# Mutating a helical minibinder against a DUF2726 protein

The starting design is an 81-residue minibinder that lays its first two helices against a DUF2726 domain-containing protein from a Campylobacterales bacterium.

Target: MVFFKKIKSKFSNIKAHLKKNSELSSTFDNFLNIQENSDTYRNFVAQEYQKQNYTVWEYSKDRDFSKENKLSLILKKNHIIILVQCRNDNNNIGLDNLYDFKVEAEEFLQQNKIFENYIVKLRYTMSSLLLEESTYEYIKNNPSEIDYEIIKIKK

Starting design: MSSREQYREMQADLLLDNASRVLDEYEADALDGASAREAVRLARNFIELAEEVVGPDGFANIDEEVDALRAQIEEIERRAR

Here is the predicted structure of the unmutated complex.
Amino acid sequence: MVFFKKIKSKFSNIKAHLKKNSELSSTFDNFLNIQENSDTYRNFVAQEYQKQNYTVWEYSKDRDFSKENKLSLILKKNHIIILVQCRNDNNNIGLDNLYDFKVEAEEFLQQNKIFENYIVKLRYTMSSLLLEESTYEYIKNNPSEIDYEIIKIKK
Amino acid sequence: MSSREQYREMQADLLLDNASRVLDEYEADALDGASAREAVRLARNFIELAEEVVGPDGFANIDEEVDALRAQIEEIERRAR
Repeated sequence: MVFFKKIKSKFSNIKAHLKKNSELSSTFDNFLNIQENSDTYRNFVAQEYQKQNYTVWEYSKDRDFSKENKLSLILKKNHIIILVQCRNDNNNIGLDNLYDFKVEAEEFLQQNKIFENYIVKLRYTMSSLLLEESTYEYIKNNPSEIDYEIIKIKK
Repeated sequence: MSSREQYREMQADLLLDNASRVLDEYEADALDGASAREAVRLARNFIELAEEVVGPDGFANIDEEVDALRAQIEEIERRAR
């Protein structure tokens, strides 16, 4: 019964949010269909997650889908939402980067109230291990909040 | 599919997932008729909002999910009589 009370209290927020977003055409452009002929790392990762039976949406806050170090994918499976940052560069991921990702995720959830009733987790998906030691220790100690996965493009 | 259609389909999918979670939580607890009526009422609200979001043309995958949820509601109502 706890879920009933939680979702009832948030239903009006969801309804109001959908009304507001129907008036904002720029919101629609933040989400992109997965394109089979794209060569970007984020698109490759998105297709890999589709093979694992996730529902997958590509996302960009500023509608520049080429940017790294930003929230890029939204995954859904079994009532869990995973917010993904895809990293295919040589830059290490420090704690400052992780805290920036947490702020971005909080902003995303504030702007997308439809997700209020979901368990939300963060993920780094990267082509090679880029985590600084402090970042790795944070993730190891907070596995319900954030994880990582190595996904390499095969050429 | 346009960005607007993709966004509407995403919104509908999430609304129907909320309806499914409401019904699944009721079925796991399955204790009284009053909670059955409340679960059905809330799930129907999510279904109707999802149908409003997709509009009159619908989406095939959304329409299939709506049909499945309505069948689940009918079964709950039958058992709660």

Binder helix 1 supplies most of the interface, setting Tyr7, Met10 and Leu14 against the target's aromatic side chains. Helix 2 adds Leu42, Phe46 and Leu49 along the target's N-terminal helical region. All structures here are computed, so every effect on binding is a prediction, not a measurement.

Each variant is made from the baseline, the best design so far. Residues belong to the binder unless labelled as the target's.

## Tyr7Ala and Asp24Leu

Q: Is Tyr7Ala with Asp24Leu an upgrade?

A: No, a large predicted downgrade, with no reliable pose. Tyr7 hydrogen-bonds to target Asn21 and rests against target Thr27, Phe28 and Phe31, while Asp24 has no steady contact. Losing the ring is the likelier cause, though neither mutation is isolated.

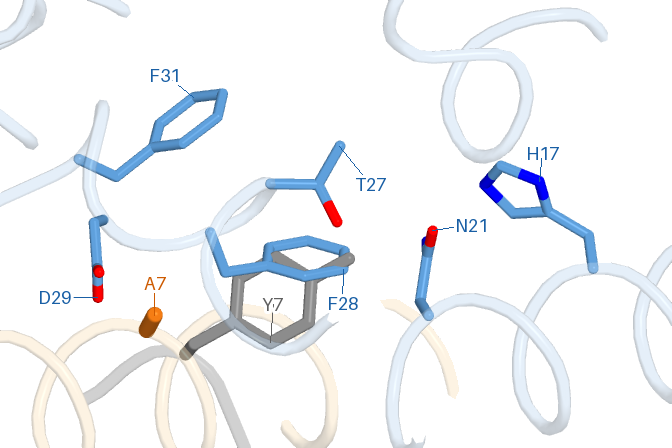
Tyr7Ala, with the old side chain gray, the new one orange, and target residues including Asn21, Phe28 and Phe31 blue. Only one of the repeated predictions is pictured each time, with dashes for its possible hydrogen bonds; some don't hold up in repeat predictions, and the text doesn't count them.

## Arg4Lys

Q: Is the Arg4Lys variant predicted to be the better binder?

A: No, predicted far worse, with no dependable placement. Arg4 lies against target Phe28. Lysine keeps the charge, so arginine's flat guanidinium group may be what suits that ring.

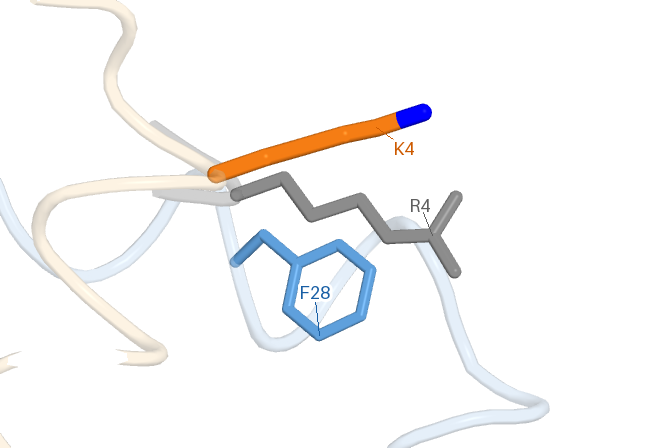
Arg4Lys, laid onto the baseline pose beside target Phe28.

## Asp13Trp and Ala39Leu

Q: True or false: Asp13Trp with Ala39Leu binds about as well as the baseline?

A: False; predicted binding is far worse and the pose uncertain. Tryptophan cannot keep Asp13's salt bridge to target Lys76, and leucine may crowd target Phe4, which Ala39 touches.

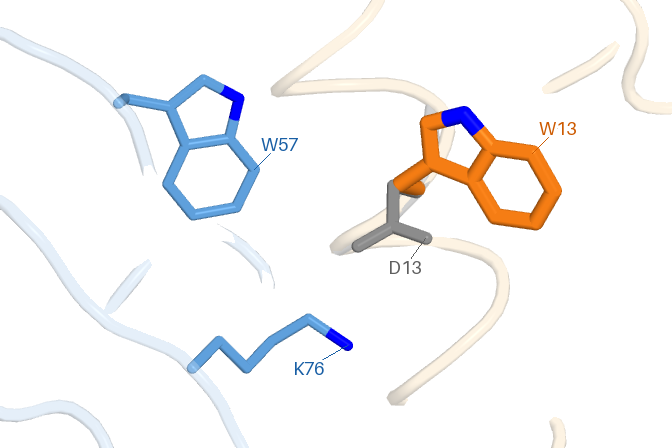
Asp13Trp, laid onto the baseline pose near target Trp57 and Lys76.

## Arg4Pro and Asn18Leu

Q: Is Arg4Pro with Asn18Leu an upgrade?

A: No, a steep predicted downgrade, without a trustworthy pose. Proline replaces the arginine on target Phe28 and may distort helix 1, while leucine removes a polar group beside target Ile7. Either could be responsible.

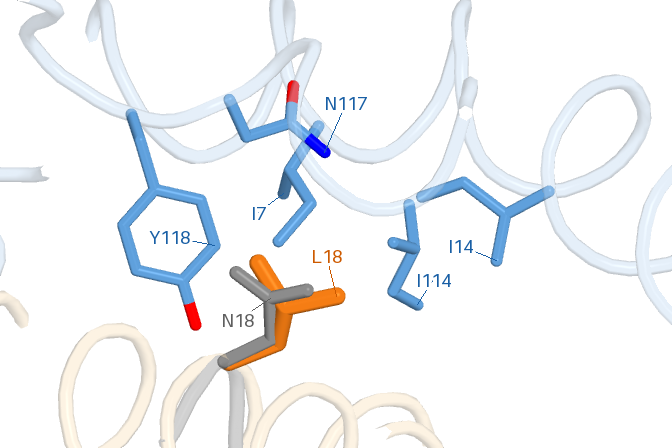
Asn18Leu, laid onto the baseline pose near target Ile7, Asn117 and Tyr118.

## Leu14Lys and Ala39Leu

Q: Is Leu14Lys with Ala39Leu predicted to bind better?

A: No, predicted far worse, with no convincing placement. Leu14 nestles against target Ile114, Phe115 and Tyr118, beside target Lys76. A positive charge probably suits that site poorly, though Ala39Leu may contribute.

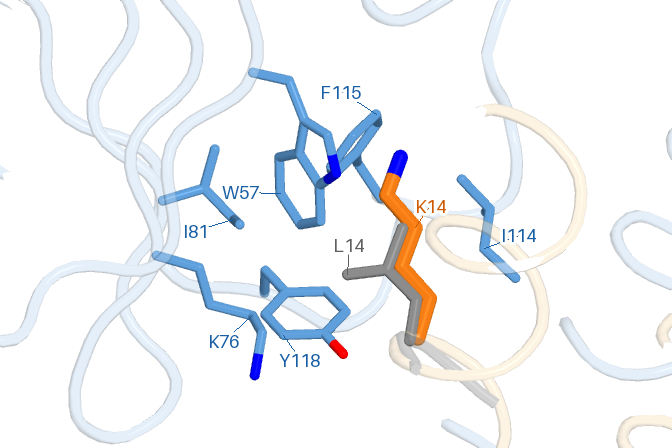
Leu14Lys, laid onto the baseline pose among target Lys76, Ile114, Phe115 and Tyr118.

## Arg4Val and Glu25Leu

Q: True or false: Arg4Val with Glu25Leu roughly matches the baseline?

A: False; modelled binding is far worse and the pose unresolved. Valine lacks arginine's reach toward target Phe28, and leucine cannot make Glu25's hydrogen bond to the backbone of target Met1. Both losses may matter.

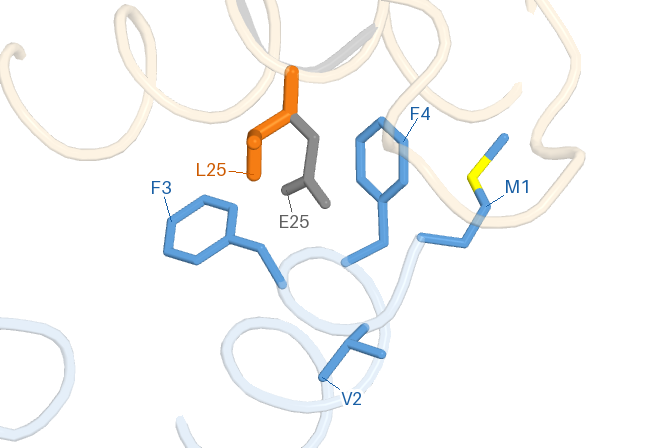
Glu25Leu, laid onto the baseline pose beside target Met1 through Phe4.

## Gln11Tyr

Q: Is Gln11Tyr an upgrade?

A: Yes, a large predicted upgrade, and it becomes the baseline. Gln11 touches only target Leu18. Tyrosine keeps that contact, reaches target Ile114 and hydrogen-bonds to target Asn112, apparently suiting a hydrophobic patch with a polar rim. Elsewhere, Glu9 gains a hydrogen bond to target Trp57.

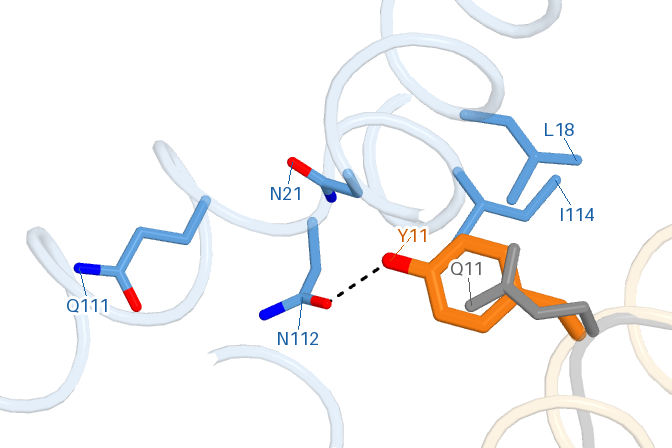
Gln11Tyr among target Leu18, Asn112 and Ile114.

## Asp29Ser

Q: Is the Asp29Ser variant predicted to be the better binder?

A: No, predicted comparable, so the baseline stays. Serine gives up Asp29's contact with target Met1, which seems to contribute little.

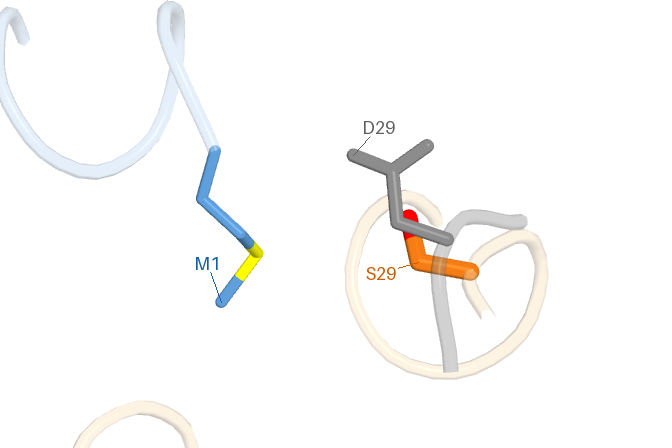
Asp29Ser near target Met1.

## Val22Ile and Glu52Val

Q: True or false: Val22Ile with Glu52Val binds about as well as the baseline?

A: False; it is predicted to bind worse. Position 22 keeps target Phe4 but trades target Phe3 for Ile7, and position 52 loses a glancing contact with target Lys19. Met10 also leaves target Phe31. The mutations' effects cannot be separated.

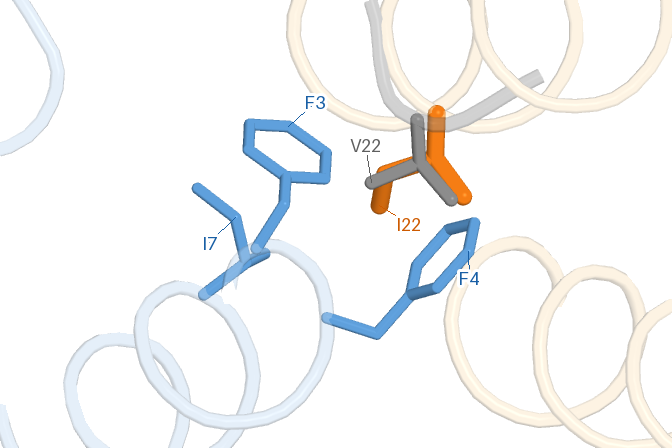
Val22Ile beside target Phe3, Phe4 and Ile7.

## Glu9Asp and Glu64Arg

Q: Is Glu9Asp with Glu64Arg an upgrade?

A: Yes, a predicted upgrade, and both mutations join the baseline. The shorter Asp9 keeps the hydrogen bond to target Trp57, while position 64, on helix 3, has no steady target contact before or after. The contacts do not explain the gain.

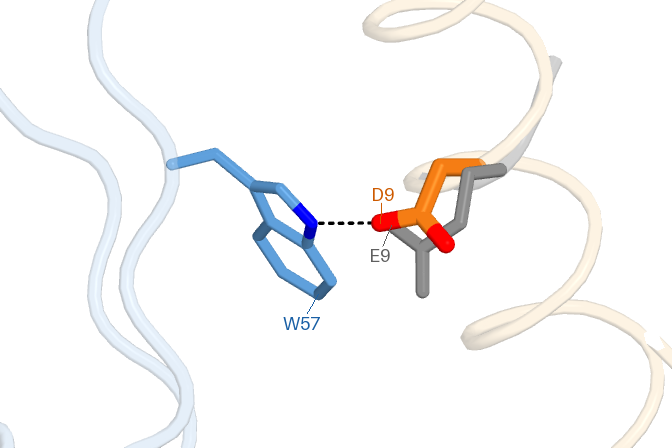
Glu9Asp beside target Trp57.

## Asn18Asp and Asp29Arg

Q: Is Asn18Asp with Asp29Arg predicted to bind better?

A: No, predicted worse. Asp18 stays against target Ile7 and adds a salt bridge to target Lys10. However, position 29 loses the hydrogen bond it makes in this baseline to target Met1's backbone, and Ser3 loses those to target Phe31 and Arg63.

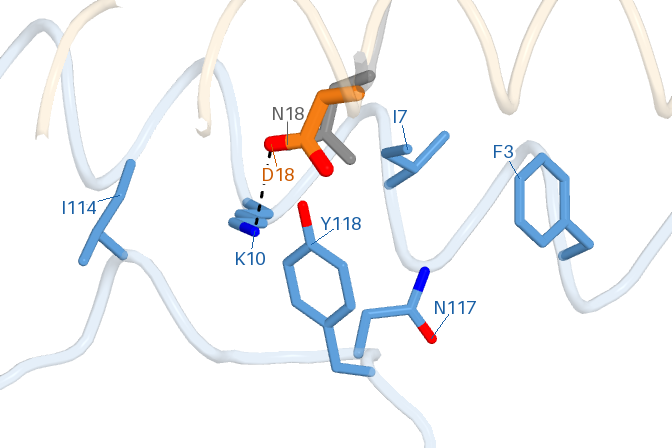
Asn18Asp near target Ile7 and Lys10.

## Asn18Asp and Ser35Gly

Q: True or false: Asn18Asp with Ser35Gly roughly matches the baseline?

A: False; computed binding is far worse. The bridge to target Lys10 forms again, but hydrogen bonds from Asp9 to target Trp57 and from Tyr11 to target Asn112 disappear. Ser35 only grazes target Met1, though a flexible glycine might loosen helix 2.

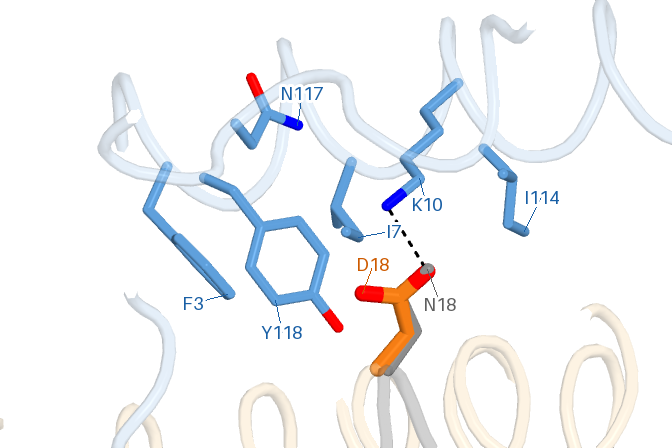
Asn18Asp with target Ile7, Lys10 and Asn117.

## Arg21Phe

Q: Is Arg21Phe an upgrade?

A: No, a large predicted downgrade. Arg21 lies against target Phe3 and His79. Phenylalanine keeps the latter and picks up target Phe11, Asn117 and Tyr118, but the binder shifts and loses hydrogen bonds at its N-terminus. The ring may favor local packing at the expense of the overall fit.

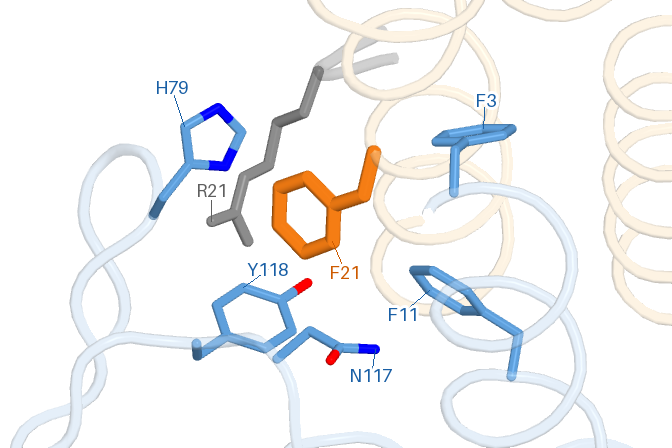
Arg21Phe among target Phe3, Phe11, His79 and Tyr118.

## Asn18Asp

Q: Is Asn18Asp alone predicted to give the better binder?

A: No, predicted worse, despite the salt bridge to target Lys10. Val22 slips from target Phe3 and Phe4 onto Ile7. Placing a charge against hydrophobic target Ile7 may cost more than the bridge repays.

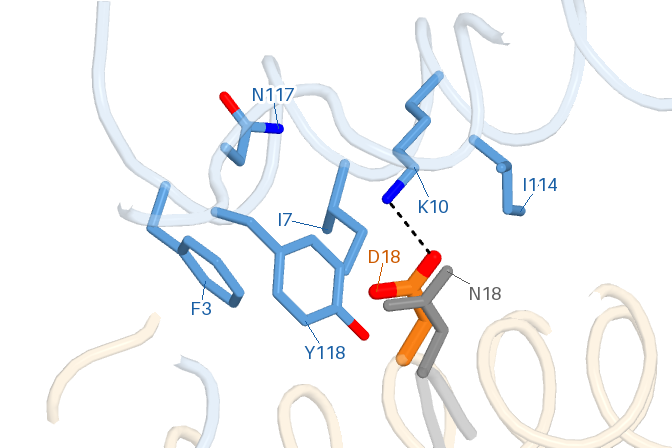
Asn18Asp near target Phe3, Ile7 and Lys10.

## Ser3Gly and Asp29Arg

Q: True or false: Ser3Gly with Asp29Arg binds about as well as the baseline?

A: True, predicted about equal, and the baseline stays. Position 3 loses hydrogen bonds to target Arg63 and the backbone of target Phe31, and position 29 loses its bond to target Met1. These may be dispensable, or offset by new ones such as Asn18's to target Asn117.

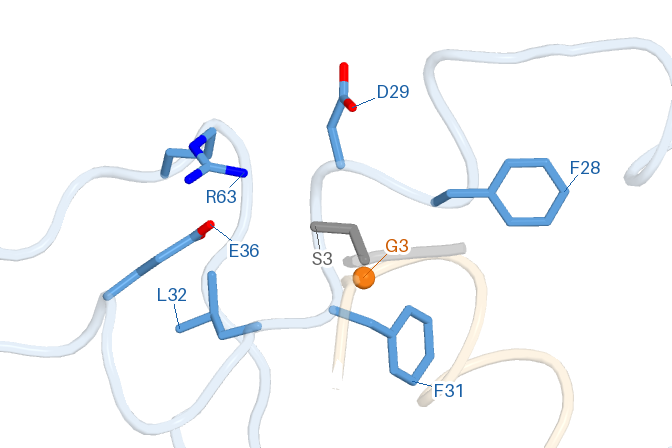
Ser3Gly near target Asp29, Phe31 and Arg63.

## Glu38Asp

Q: Is Glu38Asp an upgrade?

A: No, more of a predicted sidegrade, and it is not kept. Glu38, on helix 2, touches target Phe4 and forms a salt bridge with target Lys8. Aspartate loses the bridge and only brushes the ring, so neither contact seems essential.

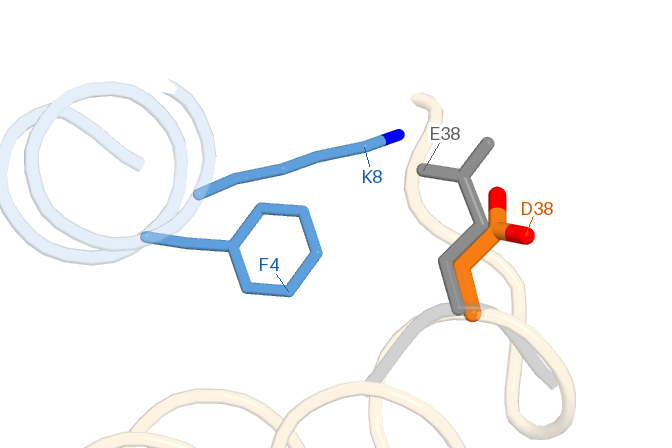
Glu38Asp near target Phe4 and Lys8.

## Glu38Leu

Q: Is the Glu38Leu variant predicted to be the better binder?

A: No, predicted far worse, although leucine meets target Phe3 and Phe4. The lost salt bridge is not explanation enough, since aspartate loses it too. Perhaps a negative charge here eases repulsion between binder Arg41 and target Lys8.

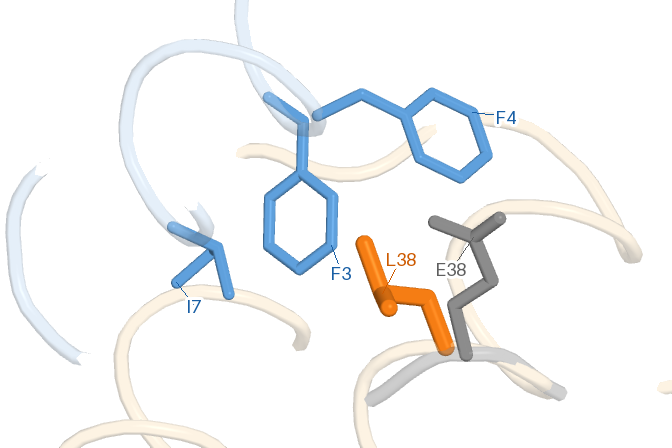
Glu38Leu, with the old binder laid onto the new pose, near target Phe3, Phe4 and Ile7.

## Leu15Ala and Asp29Arg

Q: True or false: Leu15Ala with Asp29Arg roughly matches the baseline?

A: False; it is predicted to bind far worse. Alanine scarcely reaches target Ile114, where Leu15 rests, and Arg29 loses the bond to target Met1. Asp29Arg is tolerated alongside Ser3Gly, which suggests, without proving, that the lost leucine matters more.

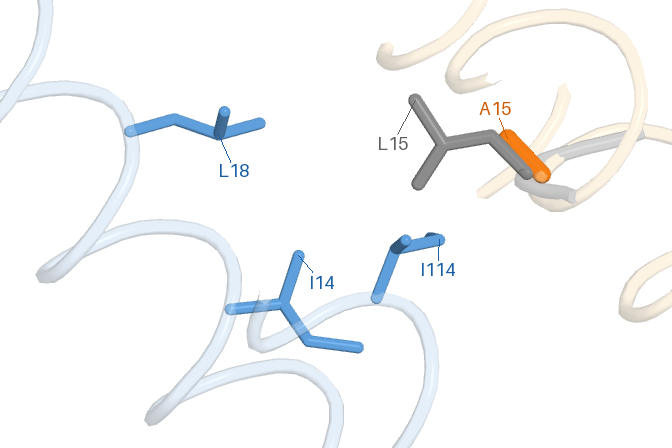
Leu15Ala near target Ile14, Leu18 and Ile114.

## What the target wants

The best design carries Glu9Asp, Gln11Tyr and Glu64Arg. It has a confidently modelled interface and is predicted to bind far better than the start.

Final design: MSSREQYRDMYADLLLDNASRVLDEYEADALDGASAREAVRLARNFIELAEEVVGPDGFANIDREVDALRAQIEEIERRAR

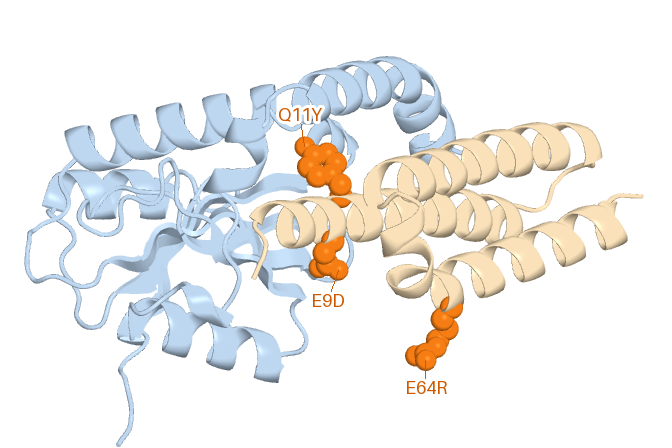
The final complex, with the target pale blue, the binder pale orange, and binder Asp9, Tyr11 and Arg64 as orange spheres.

The predictions favor an aromatic and hydrophobic face on helix 1, where Tyr7, Met10, Tyr11, Leu14 and Leu15 cover target Leu18, Phe28, Phe31, Trp57, Ile114 and Phe115. Tyrosine at 11 is the clearest single gain. On helix 2, Leu42, Phe46 and Leu49 surround target Phe11, though no variant tests them.

Around this core, single mutations support arginine at 4 and 21, neutral asparagine at 18, and either acid at 38. Evidence for Asp9, Asp13, Val22, Glu25 and Arg64 comes only from paired mutations, while positions 3 and 29 appear tolerant.

The predictions argue against shrinking or charging the core, and against putting phenylalanine at 21 or leucine at 38. A new salt bridge or extra packing can accompany weaker predicted binding, so each local gain needs weighing against the rest of the interface.